How does a small protein grip a β-sheet surface where greasy and charged groups lie side by side? The target, a DUF5335 family protein from Pseudonocardia, presents leucines and a proline among glutamates, histidines, an arginine and open backbone. A binder must cover this mixture while compensating polar groups for the water they lose. All structures and effects on binding here come from computation rather than experiment.

Target sequence: MSESGAKSAHDDWRRTLDQLTAEHLGDKVTIELVDPTLGHQHEAEQKPFAYANYDHKDDVVIVAVGQDSPDEPILRHMVWHPKEINVADDPSLPPAFRVVEPDGTTTLVTFFHQTVPA

Starting 63-residue minibinder: PIFPIILHLVSPDGKTKPRRVEIEIPPEELERMIREGAEVDFGRIRYRFELIDGELHAIYVRQ

Here is the predicted structure of the unmutated complex.
């Protein structure tokens, strides 16, 4: 009997990202892409966080960010067939998670708490 | 509505690599941005939307 594979990694990913979305409502987020060919690049820098989601049917992670103006587009970053999803939990650093693609390309998502104006 | 878009990611040394992303924007605003050459800031790179061969592209704007 298998004792190590009772729980699908896909169910864990969906639950993790749903929890992160709920926890970080109202935060700003930075999305960095680490590409083996291009190196580090910011895809979004300190933008309003909308949500992060794992779609099991399509096997894709979606990280959505808005813009500071409602007239500007919402960007939906797509990571197909993710290999790993890791949540950083170092209290000395901003909260973050990363999604690793099979070719080593990595999406790093960092949250920045924003004090809600009165 | 949501539109697929090809984002031409740019490395510091000027190399580019396409990546498929999506944007959510009213169609008339998208048309205006394409027509007027309006720029958006995705990360530290400014982009312009262009329609090329029926596909929507985000092309970086050289400084």

The binder's second strand pairs with the target's backbone at I74 and R76. Each mutation is made in the parent, meaning the best binder so far.

Q: V40, on the binder's third strand, rests against target P73. What does V40Q do?

A: It is expected to hurt, so valine stays. Glutamine still touches P73, but a polar amide probably suits the proline's nonpolar ring less well.

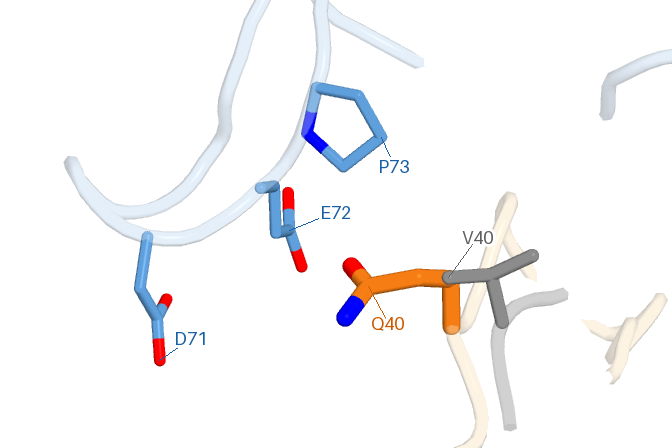
V40Q beside target D71, E72 and P73, with the old side chain gray, the new one orange and target residues blue. In every panel, a dashed line is a polar contact in that particular model; a bond that most other predictions lack is treated as absent in the text.

Q: Binder D13 sits in a loop with no lasting target contact. Does reversing its charge with D13K matter?

A: Predicted affinity is about the same, and the parent stands. Lysine finds no steady partner either.

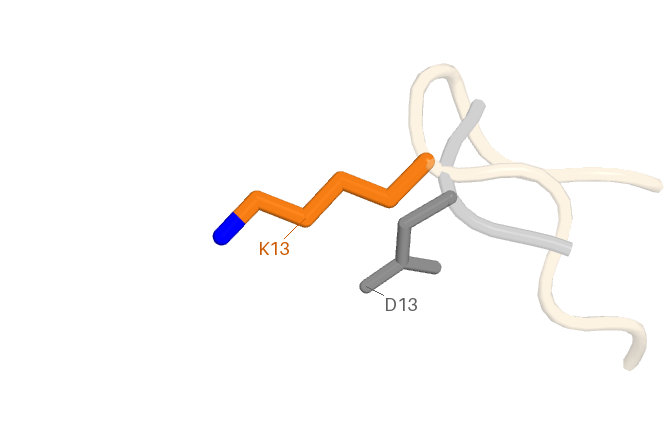
D13K, with no target residue near enough to draw.

Q: Binder D41, on the third strand, only grazes target K47 and Q67. How does D41Q fare?

A: Predicted affinity is higher, and this mutant becomes the parent. The glutamine has no steady target partner, so contacts do not explain the gain. Removing a negative charge near an acidic target may contribute.

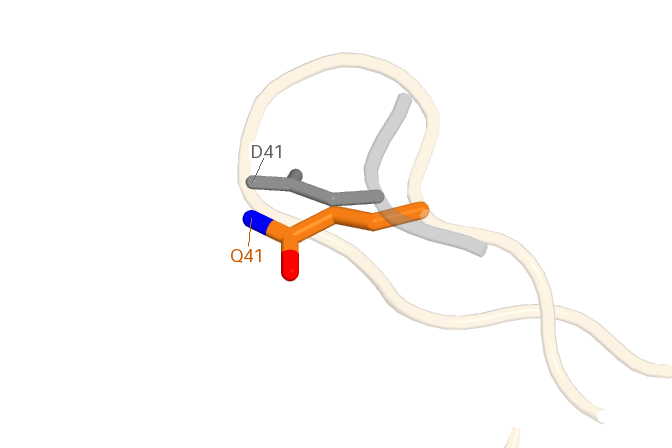
D41Q, with no target residue within drawing range.

Q: Binder L7, on the first strand, lies against target E43 in the starting design but has no persistent contact in this parent. What follows from L7Q?

A: The mutation is expected to enhance affinity and is carried forward. Q7 hydrogen-bonds to target E43, likely helping because an amide can donate to a carboxylate and leucine's side chain cannot.

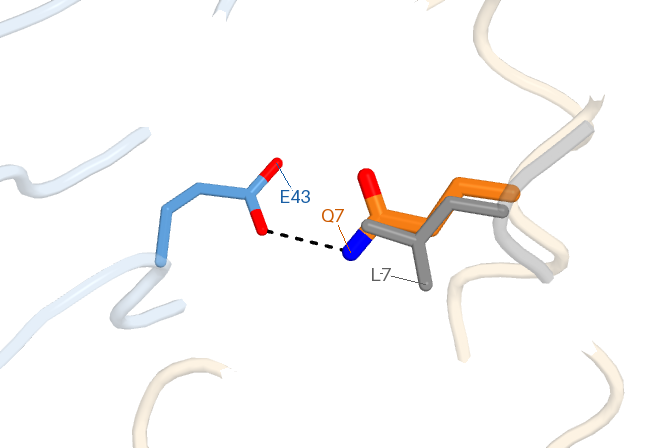
L7Q beside target E43.

Q: Binder V21, on the second strand, leans on target L75. What happens with V21Q?

A: It is expected to help, and Q21 joins the parent. The glutamine gives up L75, lies against target H77, and hydrogen-bonds to target E43, H77 and the M78 backbone. Satisfying these polar groups apparently outweighs the lost hydrophobic contact.

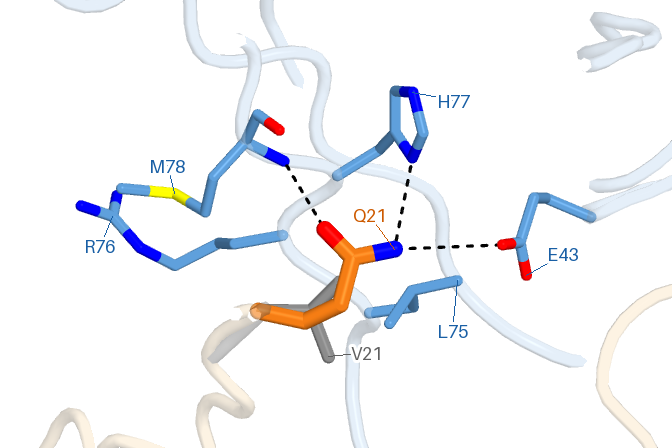
V21Q among target E43, L75, H77 and M78.

Q: Binder F49, on the fourth strand, meets target P73. What does the added hydroxyl of F49Y bring?

A: Predicted affinity is lower, so phenylalanine remains. Tyrosine still meets P73. Elsewhere, binder Q41 and F42 gain backbone hydrogen bonds, but binder Q7 loses its bond to target E43, and binder Q21 and I23 stop packing against target H77 and P73, respectively. The hydroxyl may force an unfavorable shift of the interface.

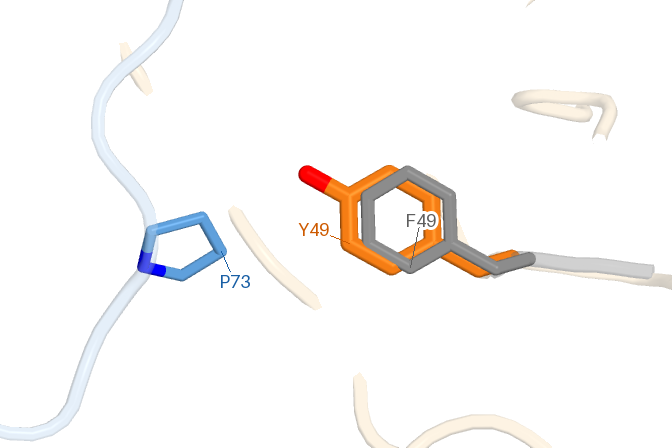
F49Y next to target P73.

Q: Binder loop residue R44 touches target H42 and forms a salt bridge with target E45. How does R44F compare?

A: Little change in affinity is expected, and arginine is retained. Phenylalanine covers the same residues, suggesting that the salt bridge adds little or that the ring's packing makes up for it.

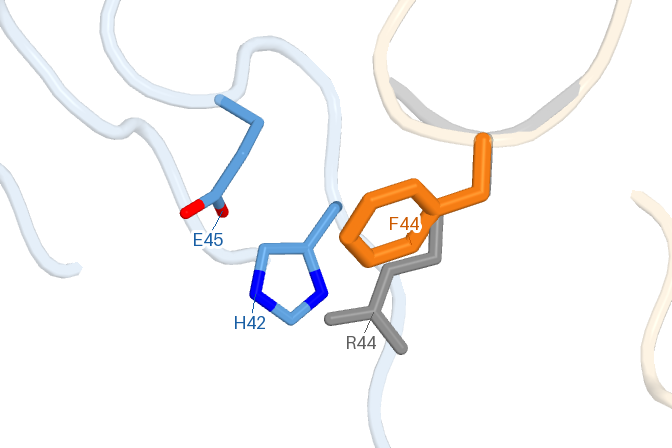
R44F with target H42 and E45.

Q: Binder Q21 hydrogen-bonds to target E43, H77 and the M78 backbone. What is the effect of Q21Y?

A: It is expected to reduce affinity greatly and is dropped. Tyrosine bonds to E43 and contacts target L75 and H77, but lacks the hydrogen bonds to H77 and M78. Binder V10 also loses its backbone bond to target Q41, and binder R19 its contact with H77. The ring probably fits poorly where the slender amide reaches several partners.

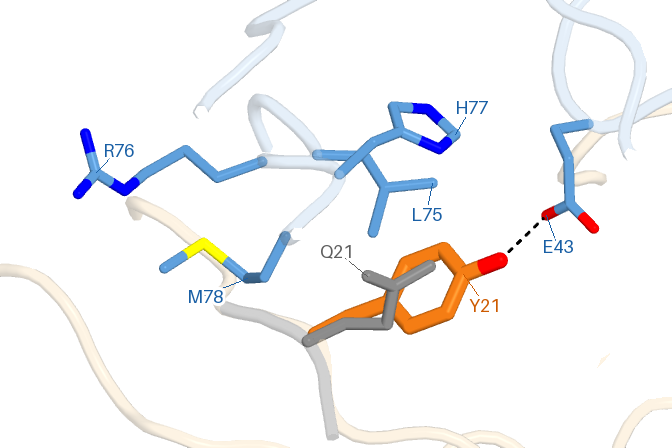
Q21Y among target E43, L75, H77 and M78.

Q: Binder K17, on the second strand, touches target L38 and pairs its charge with target D35. What does K17E do?

A: Predicted affinity hardly moves, and the parent keeps lysine. Glutamate holds the L38 contact while placing a like charge near D35. Water may screen that repulsion, though the contacts alone do not explain the tolerance.

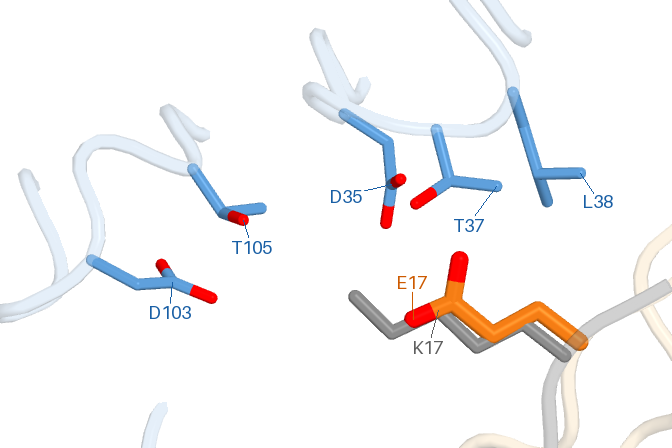
K17E near target D35, L38 and D103.

Q: Binder S11, on the first strand, also touches target L38. How does S11D turn out?

A: It is predicted to be roughly neutral and is not adopted. Aspartate still touches L38, and binder K15 now does too, apparently to little net effect.

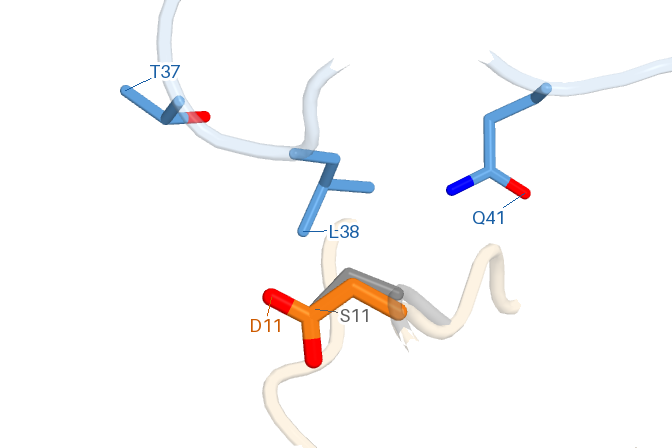
S11D near target T37, L38 and Q41.

Q: Binder E22, on the second strand, lies against target R76 and M78, joining R76 through both backbone pairing and a salt bridge. What about E22M?

A: This mutation is expected to hurt, so glutamate stays. Methionine preserves the pairing and packing but cannot form the salt bridge, the likely cause. Binder Q21 also loses its bond to target E43. New contacts, including a bridge from binder E24 to R76, do not appear to compensate.

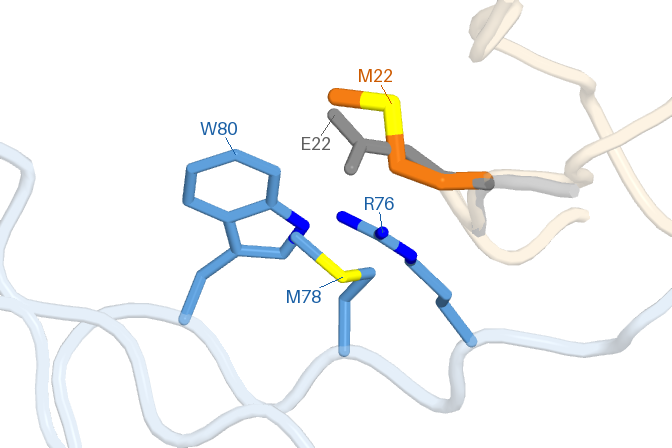
E22M beside target R76, M78 and W80.

Q: Binder R19, on the second strand, contacts target L33 and H77, bonds to the M78 backbone and forms a salt bridge with E101. What changes with R19K?

A: Predicted affinity is essentially level, leaving the parent in place. Lysine retains H77 and the M78 bond but loses L33 and E101, while binder V10 and Q21 lose their bonds to target Q41 and E43, respectively. The retained contacts may be the ones that matter more.

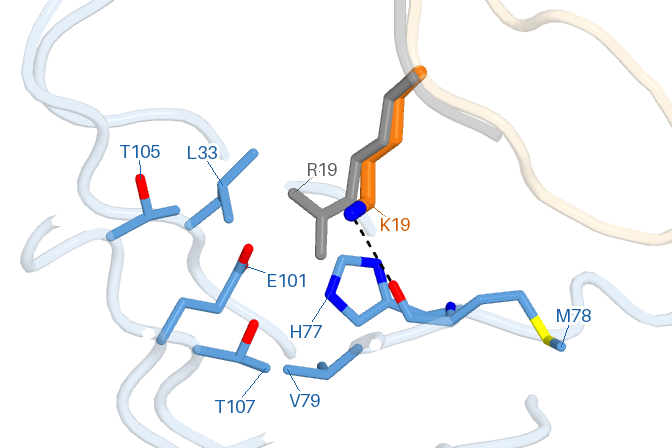
R19K among target L33, H77, M78 and E101.

Q: Binder F42, on the third strand, sits against target Q67 and L75. What does the larger ring of F42W do?

A: No clear change in affinity is predicted, and phenylalanine stays. Tryptophan keeps L75 but not Q67, and binder Q21 loses its bond to target E43. Gains elsewhere may offset this: binder L9 reaches target L33, and binder K17 pairs with target D103.

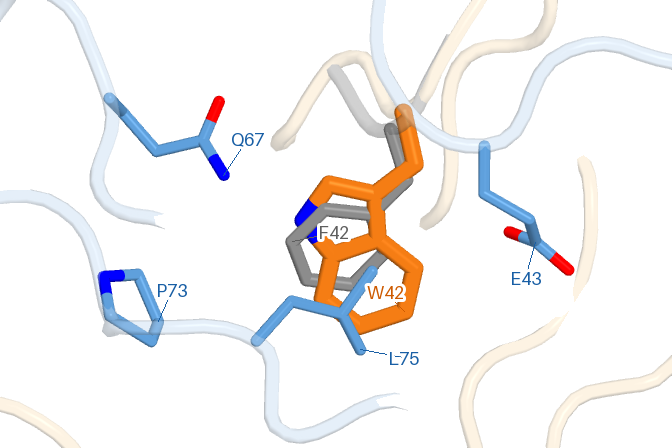
F42W with target E43, Q67, P73 and L75.

Q: Binder M33 reaches from the helix to target P73. How does M33V fare?

A: It is expected to reduce affinity and is discarded. Valine still touches P73, but binder F49 no longer does. The shorter, branched side chain, less suited to a helix, may disturb the cluster around the proline.

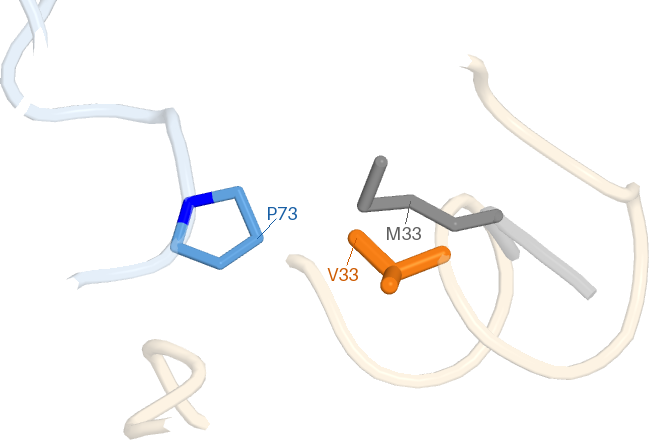
M33V next to target P73.

Q: Binder I23, on the second strand, also borders target P73. What comes of I23L?

A: Predicted affinity is similar, so isoleucine remains. Leucine keeps P73 and adds target L75, suggesting that either hydrophobic shape fills this space adequately.

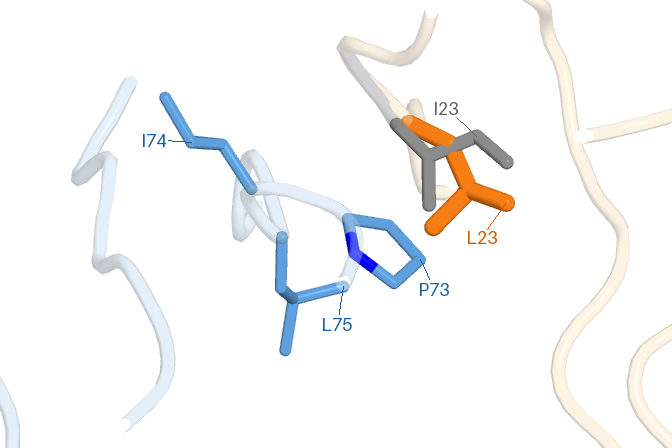
I23L beside target P73, I74 and L75.

Q: Binder E24, on the second strand, touches target I74 and pairs with its backbone. Does E24Q make a difference?

A: It is expected neither to help nor to hurt appreciably, and the parent is unchanged. Glutamine makes the same contacts, which presumably need no charge.

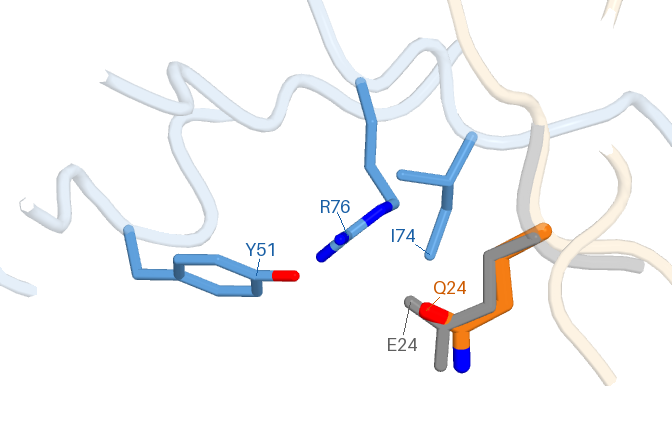
E24Q near target Y51, I74 and R76.

Q: The amide of binder Q21 links target E43, H77 and M78. What results from Q21I?

A: Predicted affinity is lower, and glutamine is kept. Isoleucine touches only target L75, as the original valine does. With valine and tyrosine also trailing glutamine, the likely preference is for a slim side chain that can make the whole set of hydrogen bonds.

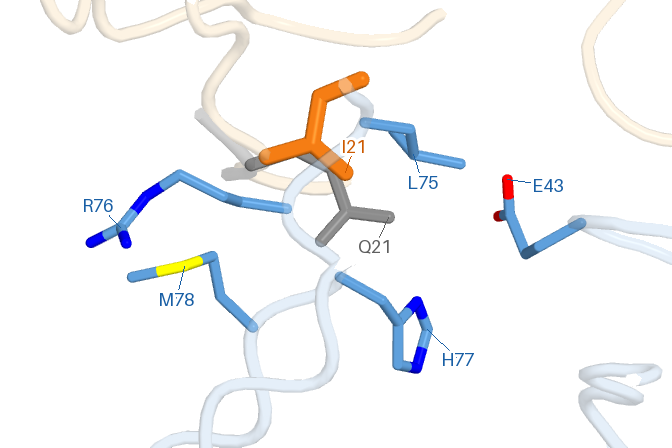
Q21I among target E43, L75, H77 and M78.

Q: Binder E22 contacts target M78 and holds target R76 by backbone and charge. How does E22I compare?

A: It is expected to hurt badly and is set aside. As with methionine, pairing and packing survive, but the residue's salt bridge and the bond from binder Q21 to target E43 disappear. R19K and F42W tolerate losing that bond, which points to the salt bridge. Here binder I2 also leaves R76, perhaps explaining the larger penalty.

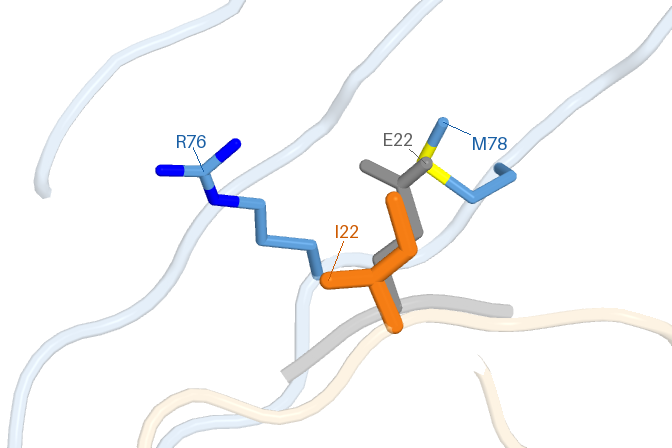
E22I beside target R76 and M78.

The best design overall is L7Q/V21Q/D41Q, with a confidently modelled interface and much higher predicted affinity than the start.

Final sequence: PIFPIIQHLVSPDGKTKPRRQEIEIPPEELERMIREGAEVQFGRIRYRFELIDGELHAIYVRQ

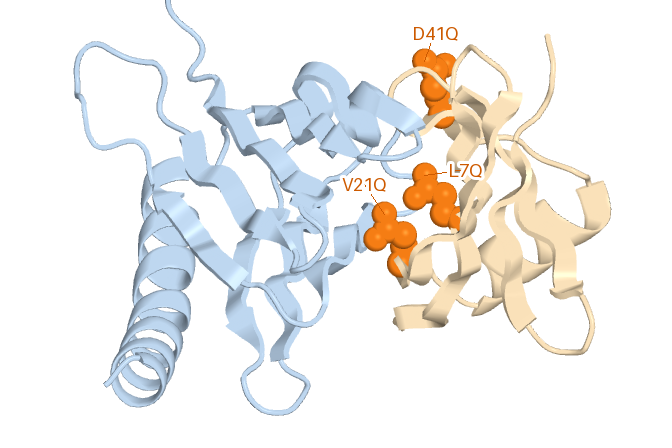
The final complex, with the target pale blue, the binder pale orange and the side chains of L7Q/V21Q/D41Q as orange spheres.

The predictions favor a binder that pairs its backbone at positions 22 and 24 with target R76 and I74, then matches the chemistry alongside. The polar patch calls for glutamine at binder position 21 to link target E43, H77 and M78, and glutamine at 7 to meet E43. Target R76 calls for glutamate at binder position 22. At binder position 41, glutamine is favored over aspartate despite having no steady contact.

Around target P73 and L75, the predictions favor a nonpolar cluster of binder I23, M33, V40, F42 and F49, with leucine tolerated at 23 and tryptophan at 42. Binder positions 11, 13, 17, 19, 24 and 44 accept the substitutions tried, so a modelled salt bridge is not always important. The changes to avoid are added polarity at 40 or 49, valine at 33, aliphatic or bulky aromatic residues at 21, and a hydrophobic replacement for the carboxylate at 22.